# A nanobody against an acidic patch on a GFA family protein

A surface rich in aspartate and glutamate poses a chemical problem: carboxylates are well hydrated, and a binder that covers them has to make up for the water it displaces. Here such a surface belongs to a GFA family protein from Rubrobacteraceae, possibly a single domain of it, and the binder is a nanobody.

Target: MPKDGGDSAEGGCRCGAVAFRASAEPTAVVYCHCSDCRRSNGAPVSLWAGYRSEEVQLTRAEPTVYESSPGVRRSFCGTCGSPIYFEDERLPGETYLPAGVFDDPESFEPEAHDWVSRRLRWFDVLDGLPRHEKSSILR

Starting nanobody: QVQLQESGGGLVQPGGSLRLSCAASGFPLSTARTRWYRQAPGEEREFVAFIMRRGGYSNYADSVKGRFTISRDNGKNTLYLQMNSLKPEDTAVYFCVAREMYEPRSWGQGTQVTVSS

Computed backbone of the complex, before any changes:
Amino acid sequence: MPKDGGDSAEGGCRCGAVAFRASAEPTAVVYCHCSDCRRSNGAPVSLWAGYRSEEVQLTRAEPTVYESSPGVRRSFCGTCGSPIYFEDERLPGETYLPAGVFDDPESFEPEAHDWVSRRLRWFDVLDGLPRHEKSSILR
Amino acid sequence: QVQLQESGGGLVQPGGSLRLSCAASGFPLSTARTRWYRQAPGEEREFVAFIMRRGGYSNYADSVKGRFTISRDNGKNTLYLQMNSLKPEDTAVYFCVAREMYEPRSWGQGTQVTVSS
């Protein structure tokens, strides 16, 4: 069941130490096939729910933050390792969270695939969504 | 450029039915998240129903589940809400809402539904 009120959603890390609340619906729900997302999350593809940063509130302990490249901050639970969000200085005021750490990930509907130029050839999601060679989030 | 226009509201007796329509222009409805909300006088807008862009999955507020059905016709670029077994508490202005990727929500002007004996 999608989060009621239409708009808000909650989630957190596997161990419960880090939790968050998103107080609005995401601005975008996008697959990313790029190698940085693949290495950061340990999966063939990542599905990101994008938000305005003011719509995302951490409600428990602070996650650990790693600067994965200049201006890109990726956070994760320091206790269990779950990725929590990334932020990019080229996208000021935006915060991206993996759909898989939300309590009700079924409430998200993917909208596009980014970085299909880096897609693993043996992994393909046949959904008919728009495919971008590079990033749609760096508009 | 994005426009949503609701129609099909009106006065109906308890137990009756209405079908609301929401015609979209300026964008393909198939590319947007679409929902119905309603607002009774003096109340906040409340979620009524949503349908995934590709269909196959719909969800409803508990208060309307089993009585209302959301649907979409992408060929007509129109969202629908079939409302059956209407009750006085369903009285409200009904809004369709659409949101394209990276855009703010677009709201229709609303259509009044009044359920009274």

All structures and binding effects come from a computer model, not from measurement. Numbering is sequential along each chain, with no antibody scheme. Each variant is built on the best design so far and compared with it, and every replacement is in the binder.

## CDR2 and the surrounding loops

Q: What happens with Phe50Ile in CDR2 and Arg99Val in CDR3?

A: The calculation strongly disfavors the pair. Phe50 rests against target Pro2 and Arg99 forms a salt bridge with target Glu25, but the variant has no reliable pose. Valine cannot pair with a carboxylate, which may explain the loss.

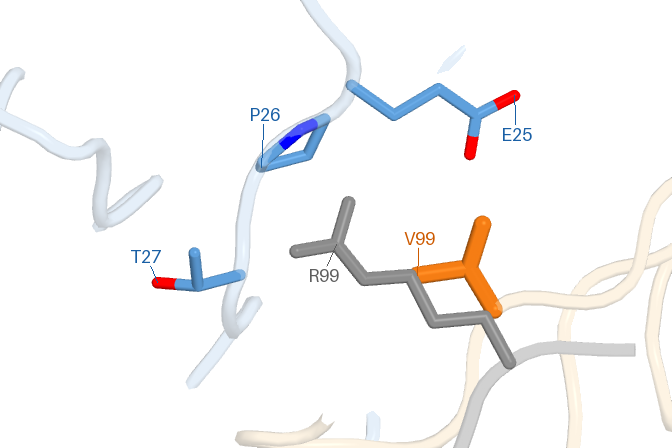
Arg99Val near target Glu25, Pro26 and Thr27, with the old side chain gray, the new one orange and target residues blue. Only one of the repeated predictions is pictured each time, with dashes for its possible hydrogen bonds; the text follows the consensus of the predictions, so the two can differ.

Q: How do Met52Leu and Arg54Met fare in CDR2?

A: Predicted affinity increases, and both are carried forward. Leu52 lies against target Glu109, as methionine did. Met54 keeps the backbone hydrogen bond to Glu109 and adds packing, plausibly along its hydrocarbon stem. The binder's framework also picks up target Lys3, while binder Arg53 loses its salt bridge to target Glu111.

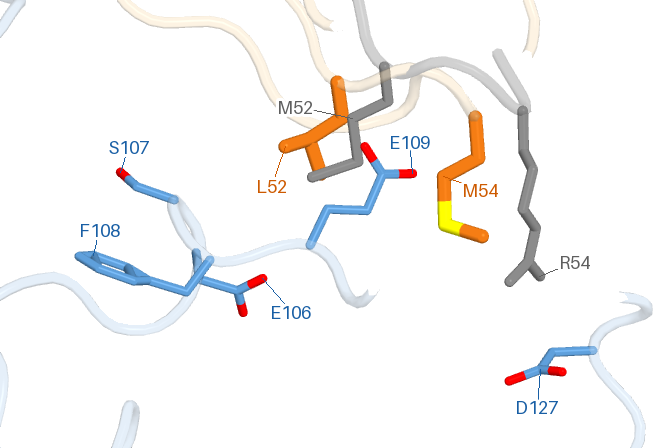
Met52Leu and Arg54Met beside target Glu106, Ser107, Phe108 and Glu109.

Q: What about Arg33Val, Leu52His and Met101Asn, one in each CDR?

A: This variant is far less likely to bind, by the model, which cannot place it confidently. Valine gives up Arg33's salt bridges to target Glu25 and Glu111. Polar groups also replace Leu52, against target Glu109, and Met101, against target Ala28, Val30, Glu111 and Ala112. Any of these could matter.

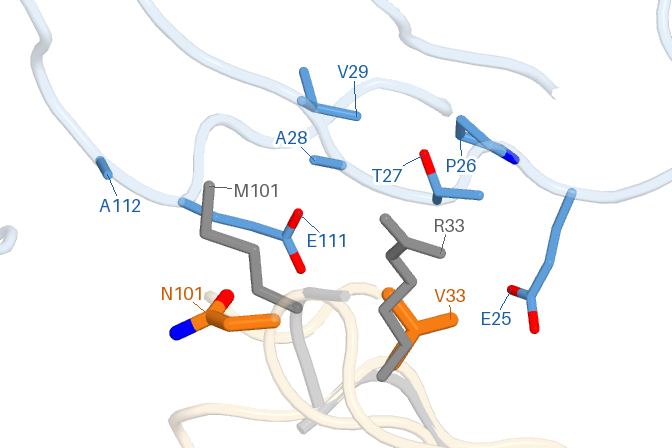
Met101Asn and Arg33Val laid onto the earlier pose, near target Glu25, Ala28 and Glu111.

## The arginines facing target Asp7 and Glu25

Q: What follows from Arg33Tyr, Arg35Leu and Arg105Asn?

A: They are predicted to be severely damaging, and no dependable pose emerges. All three arginines pair with target Glu25, and Arg35 and Arg105 also reach target Asp7. Neutral side chains probably leave those acids poorly compensated.

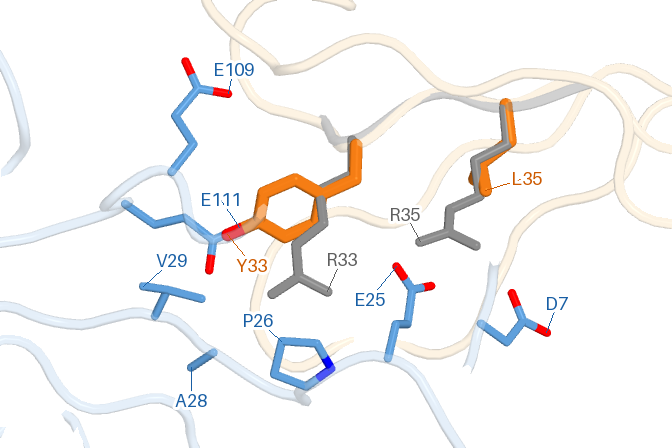
Arg33Tyr and Arg35Leu laid onto the earlier pose, near target Asp7, Glu25 and Glu111.

Q: How does the model treat Arg33Asp, Tyr102Glu and Arg105Asn?

A: Predicted affinity decreases steeply, leaving the pose uncertain. Two cations go and two acids arrive, which likely repels this surface. Tyr102's ring, which sits against target Ala28, Ser136, Ile137 and Arg139, also disappears.

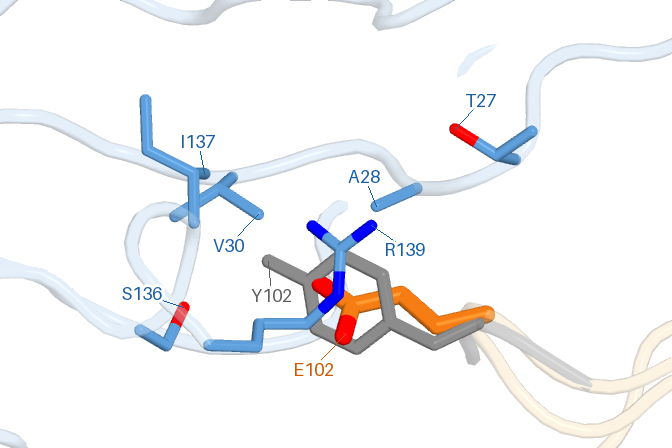
Tyr102Glu laid onto the earlier pose, among target Ala28, Ser136, Ile137 and Arg139.

## Along target Asp104 to Glu109

Q: What do Gly55Thr and Tyr57Arg do in CDR2?

A: The calculation favors them, and both join the best design so far. Gly55 has no steady partner, whereas Thr55 hydrogen-bonds to target Glu109 through backbone and side chain. Arg57 trades tyrosine's hydrogen bond to target Asp104 and packing on target Glu106 for a salt bridge with Asp104. Both suit acidic partners, so either could contribute.

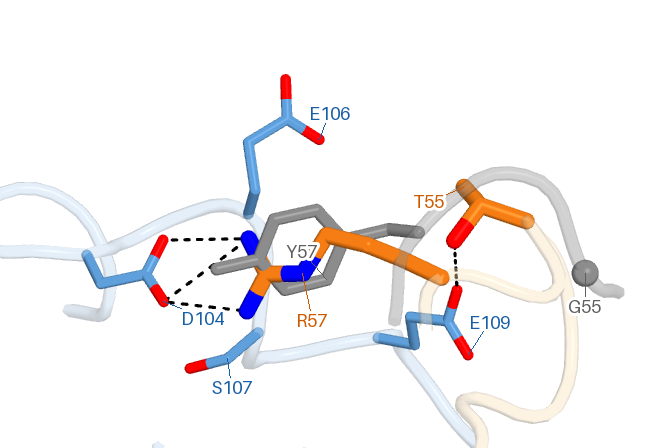
Tyr57Arg and Gly55Thr beside target Asp104, Glu106, Ser107 and Glu109.

## Charged and aromatic contacts across the CDRs

Q: What is the effect of Arg35Asn with Arg105Asn?

A: The pair is heavily disfavored, with no trustworthy placement. Both arginines bridge to target Asp7 and Glu25. Asparagine can donate hydrogen bonds, but is probably too short and lacks the charge to substitute.

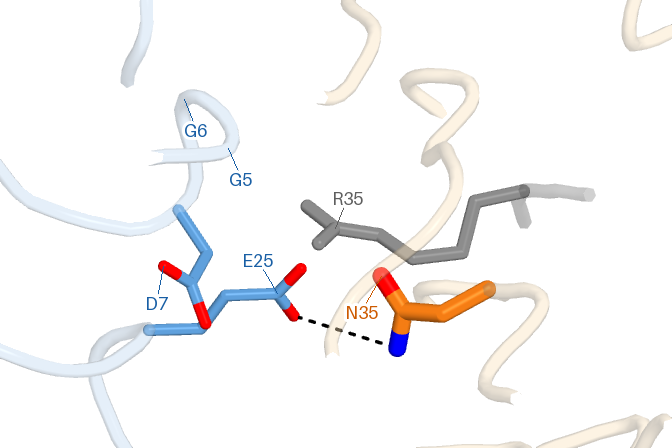
Arg35Asn near target Gly5, Gly6, Asp7 and Glu25.

Q: And the aromatic exchanges Phe50Tyr and Tyr102Phe?

A: They are predicted to be tolerated, with essentially no change, and are not adopted. Tyr50 only grazes target Gly6, where phenylalanine packs. Phe102 loses the hydrogen bond to target Ser136 but keeps the ring packing and the backbone bond to target Thr27, suggesting that the hydroxyl is dispensable.

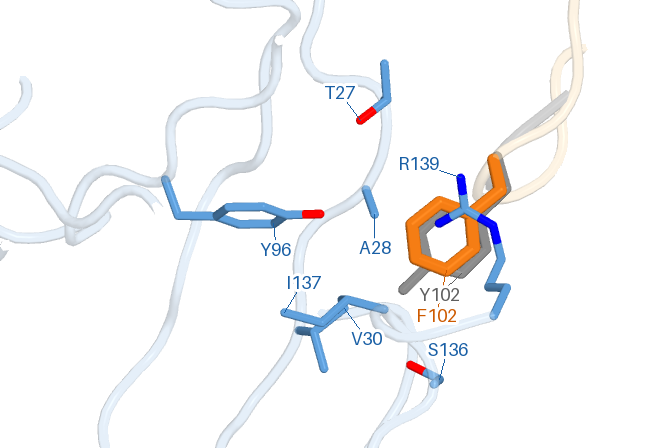
Tyr102Phe among target Thr27, Ala28, Ser136, Ile137 and Arg139.

Q: Where do Leu52Ile and Tyr102His lead?

A: Predicted affinity decreases sharply. Ile52 keeps leucine's contacts, but His102 retains only the backbone bond to target Thr27. Its smaller, more polar ring seems a poor fit for target Ala28, Ser136 and Ile137. Binder Thr55 also loses its bonds to target Glu109.

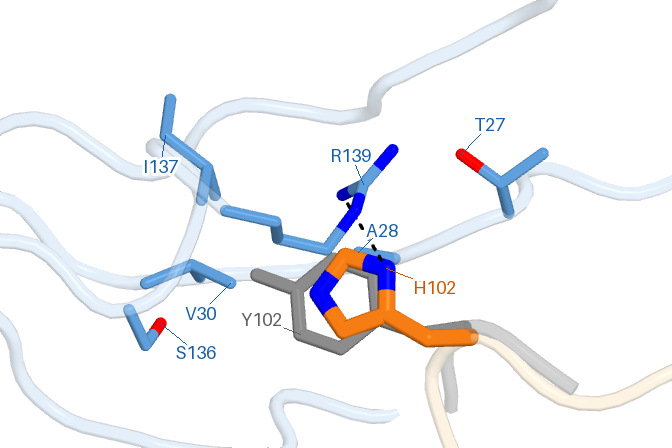
Tyr102His near target Thr27, Ala28, Ser136 and Ile137.

Q: How about Arg53Met and Arg99Tyr?

A: The model finds binding much less likely and settles on no clear pose. Methionine cannot reproduce Arg53's side-chain hydrogen bond to the backbone of target Pro110, nor tyrosine Arg99's salt bridge to target Glu25.

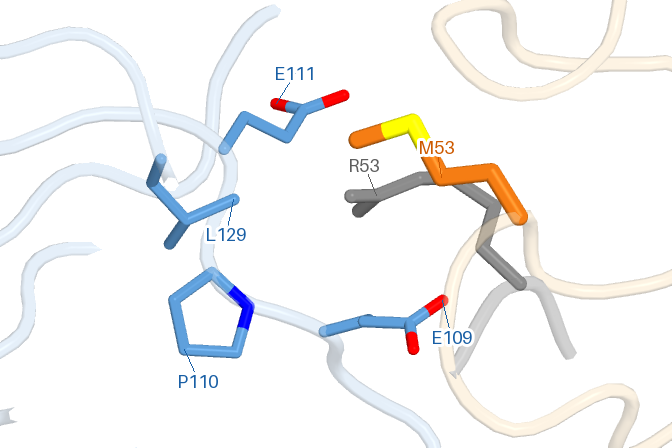
Arg53Met beside target Glu109, Pro110 and Glu111.

Q: What comes of Arg53Thr with Tyr102Leu?

A: Severe damage is predicted, and the binder's position is unresolved. Threonine is probably too short to reach target Pro110 as Arg53 does, and leucine lacks the flat face that Tyr102 presents to target Ala28 and Ile137.

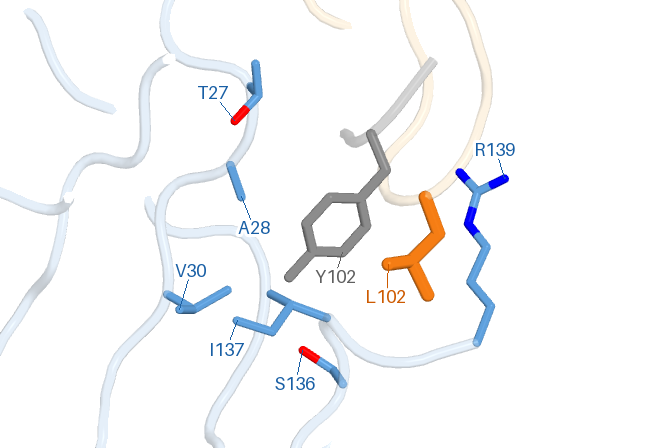
Tyr102Leu near target Ala28, Ser136 and Ile137.

Q: What do Arg33Asn and Met54Ile bring?

A: A large decrease in predicted affinity, without a credible pose. Asn33 cannot form arginine's salt bridges to target Glu25 and Glu111. Branched isoleucine may also fit less easily than Met54 against target Glu109 and Pro110.

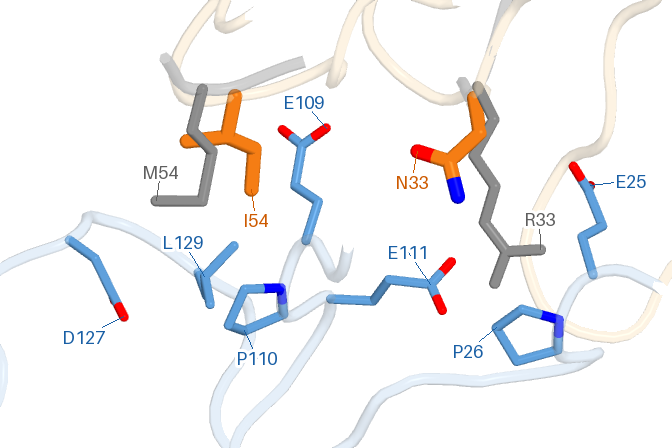
Met54Ile and Arg33Asn near target Glu25, Glu109, Pro110 and Glu111.

Q: How do Arg35Gln and Thr55Arg compare?

A: They are strongly disfavored and yield no convincing complex. Net charge is unchanged, but Arg35's bridges to target Asp7 and Glu25 go, as does the hydroxyl that Thr55 offers target Glu109. Where a charge sits appears to matter.

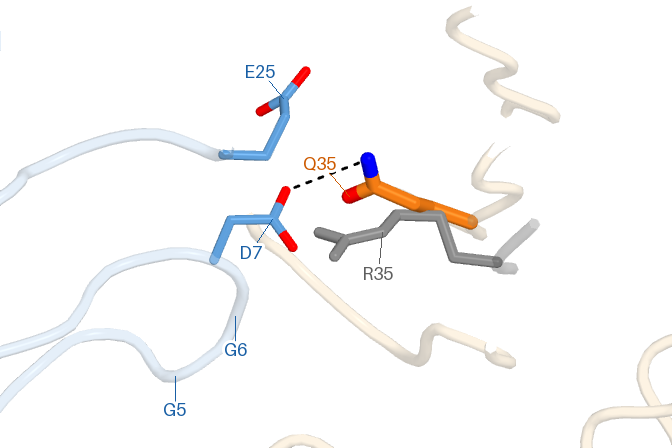
Arg35Gln near target Gly6, Asp7 and Glu25.

Q: What about Arg35His with Arg105Asn?

A: Binding is far less likely, by the model, and the pose is doubtful. Histidine is shorter than arginine and mostly neutral at physiological pH, so target Asp7 and Glu25 presumably lose both of these charged partners.

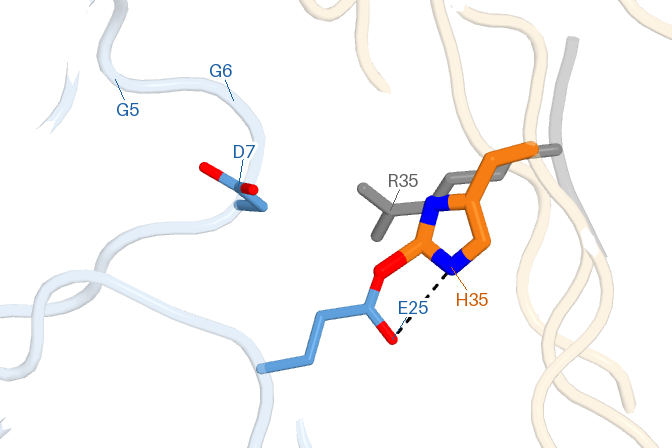
Arg35His near target Gly6, Asp7 and Glu25.

## CDR2 and CDR3 together

Q: What results from Arg57Tyr and Glu100Arg?

A: Predicted affinity decreases greatly. Tyr57 packs against target Glu106 and Ser107 but reduces the salt bridge with target Asp104 to a hydrogen bond. Binder Thr55 and Met54 also shed contacts, hinting that CDR2 sits less well. Position 100 has no steady partner before or after.

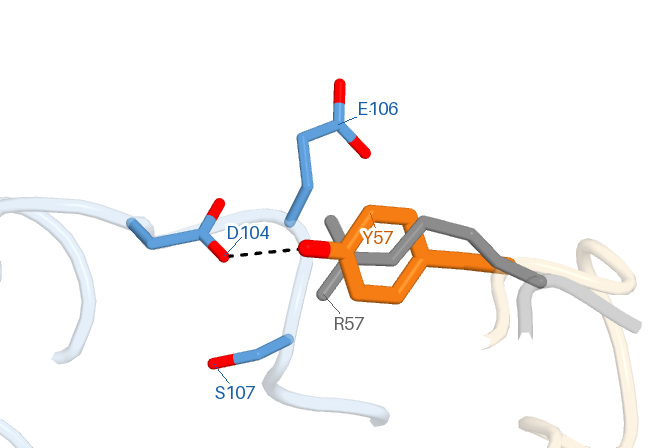
Arg57Tyr beside target Asp104, Glu106 and Ser107.

Q: How do Phe50Ile, Glu100Arg and Met101Ile fare?

A: They are predicted to be advantageous, and all three are kept. The contacts do not explain why: Ile50 leaves target Gly6, Arg100 has no steady partner, and Ile101 holds target Ala28 and Glu111 but not Ala112. Replacing an acid with a base may improve long-range attraction. The result also suggests that Arg99Val and Arg57Tyr drive the earlier losses involving Phe50Ile and Glu100Arg.

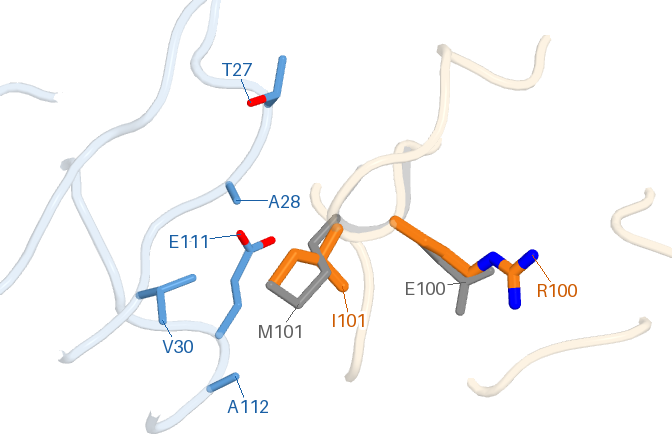
Met101Ile and Glu100Arg near target Ala28, Val30, Glu111 and Ala112.

Q: What happens with Leu52Phe and Tyr102Lys?

A: The calculation disfavors them. Phe52 adds packing on target Met1 and Ser107, and Lys102 gains a salt bridge to target Glu94 and a hydrogen bond to the target Ile137 backbone. These apparently do not repay the lost ring packing on target Ser136, Ile137 and Arg139.

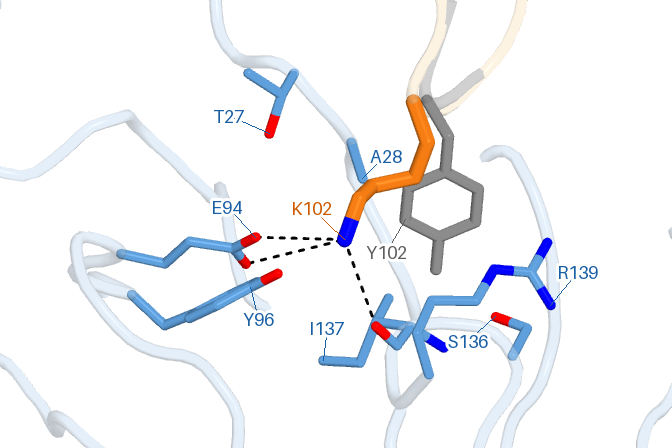
Tyr102Lys among target Glu94, Ser136, Ile137 and Arg139.

## What this target wants

The best design overall carries Phe50Ile, Met52Leu, Arg54Met, Gly55Thr, Tyr57Arg, Glu100Arg and Met101Ile. Its modelled interface is confident, and its predicted binding is far better than at the start.

Final nanobody: QVQLQESGGGLVQPGGSLRLSCAASGFPLSTARTRWYRQAPGEEREFVAIILRMTGRSNYADSVKGRFTISRDNGKNTLYLQMNSLKPEDTAVYFCVARRIYEPRSWGQGTQVTVSS

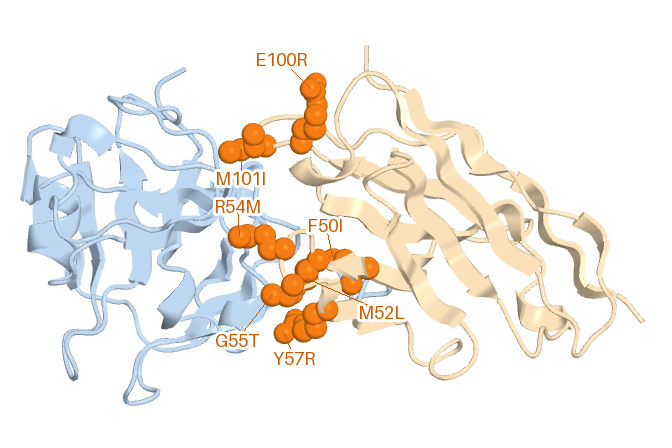
The final complex, with the target pale blue, the binder pale orange and side chains that differ from the start as orange spheres.

The predictions favor arginines at binder positions 33, 35, 99 and 105, clustered around target Glu25 and reaching Asp7 and Glu111. In CDR2 they favor Arg53 toward the target Pro110 backbone, nonpolar Leu52 and Met54 against target Glu109, a small hydrogen-bond donor at 55, and Arg57 opposite target Asp104. In CDR3 they favor a hydrophobic side chain at 101 and tyrosine or phenylalanine at 102, over target Ala28 and Ile137.

They argue against neutralizing or reversing the contacting arginines, and against giving up the six-membered ring at 102, even for a new salt bridge. Because every variant combines replacements, these preferences for single positions remain inferences.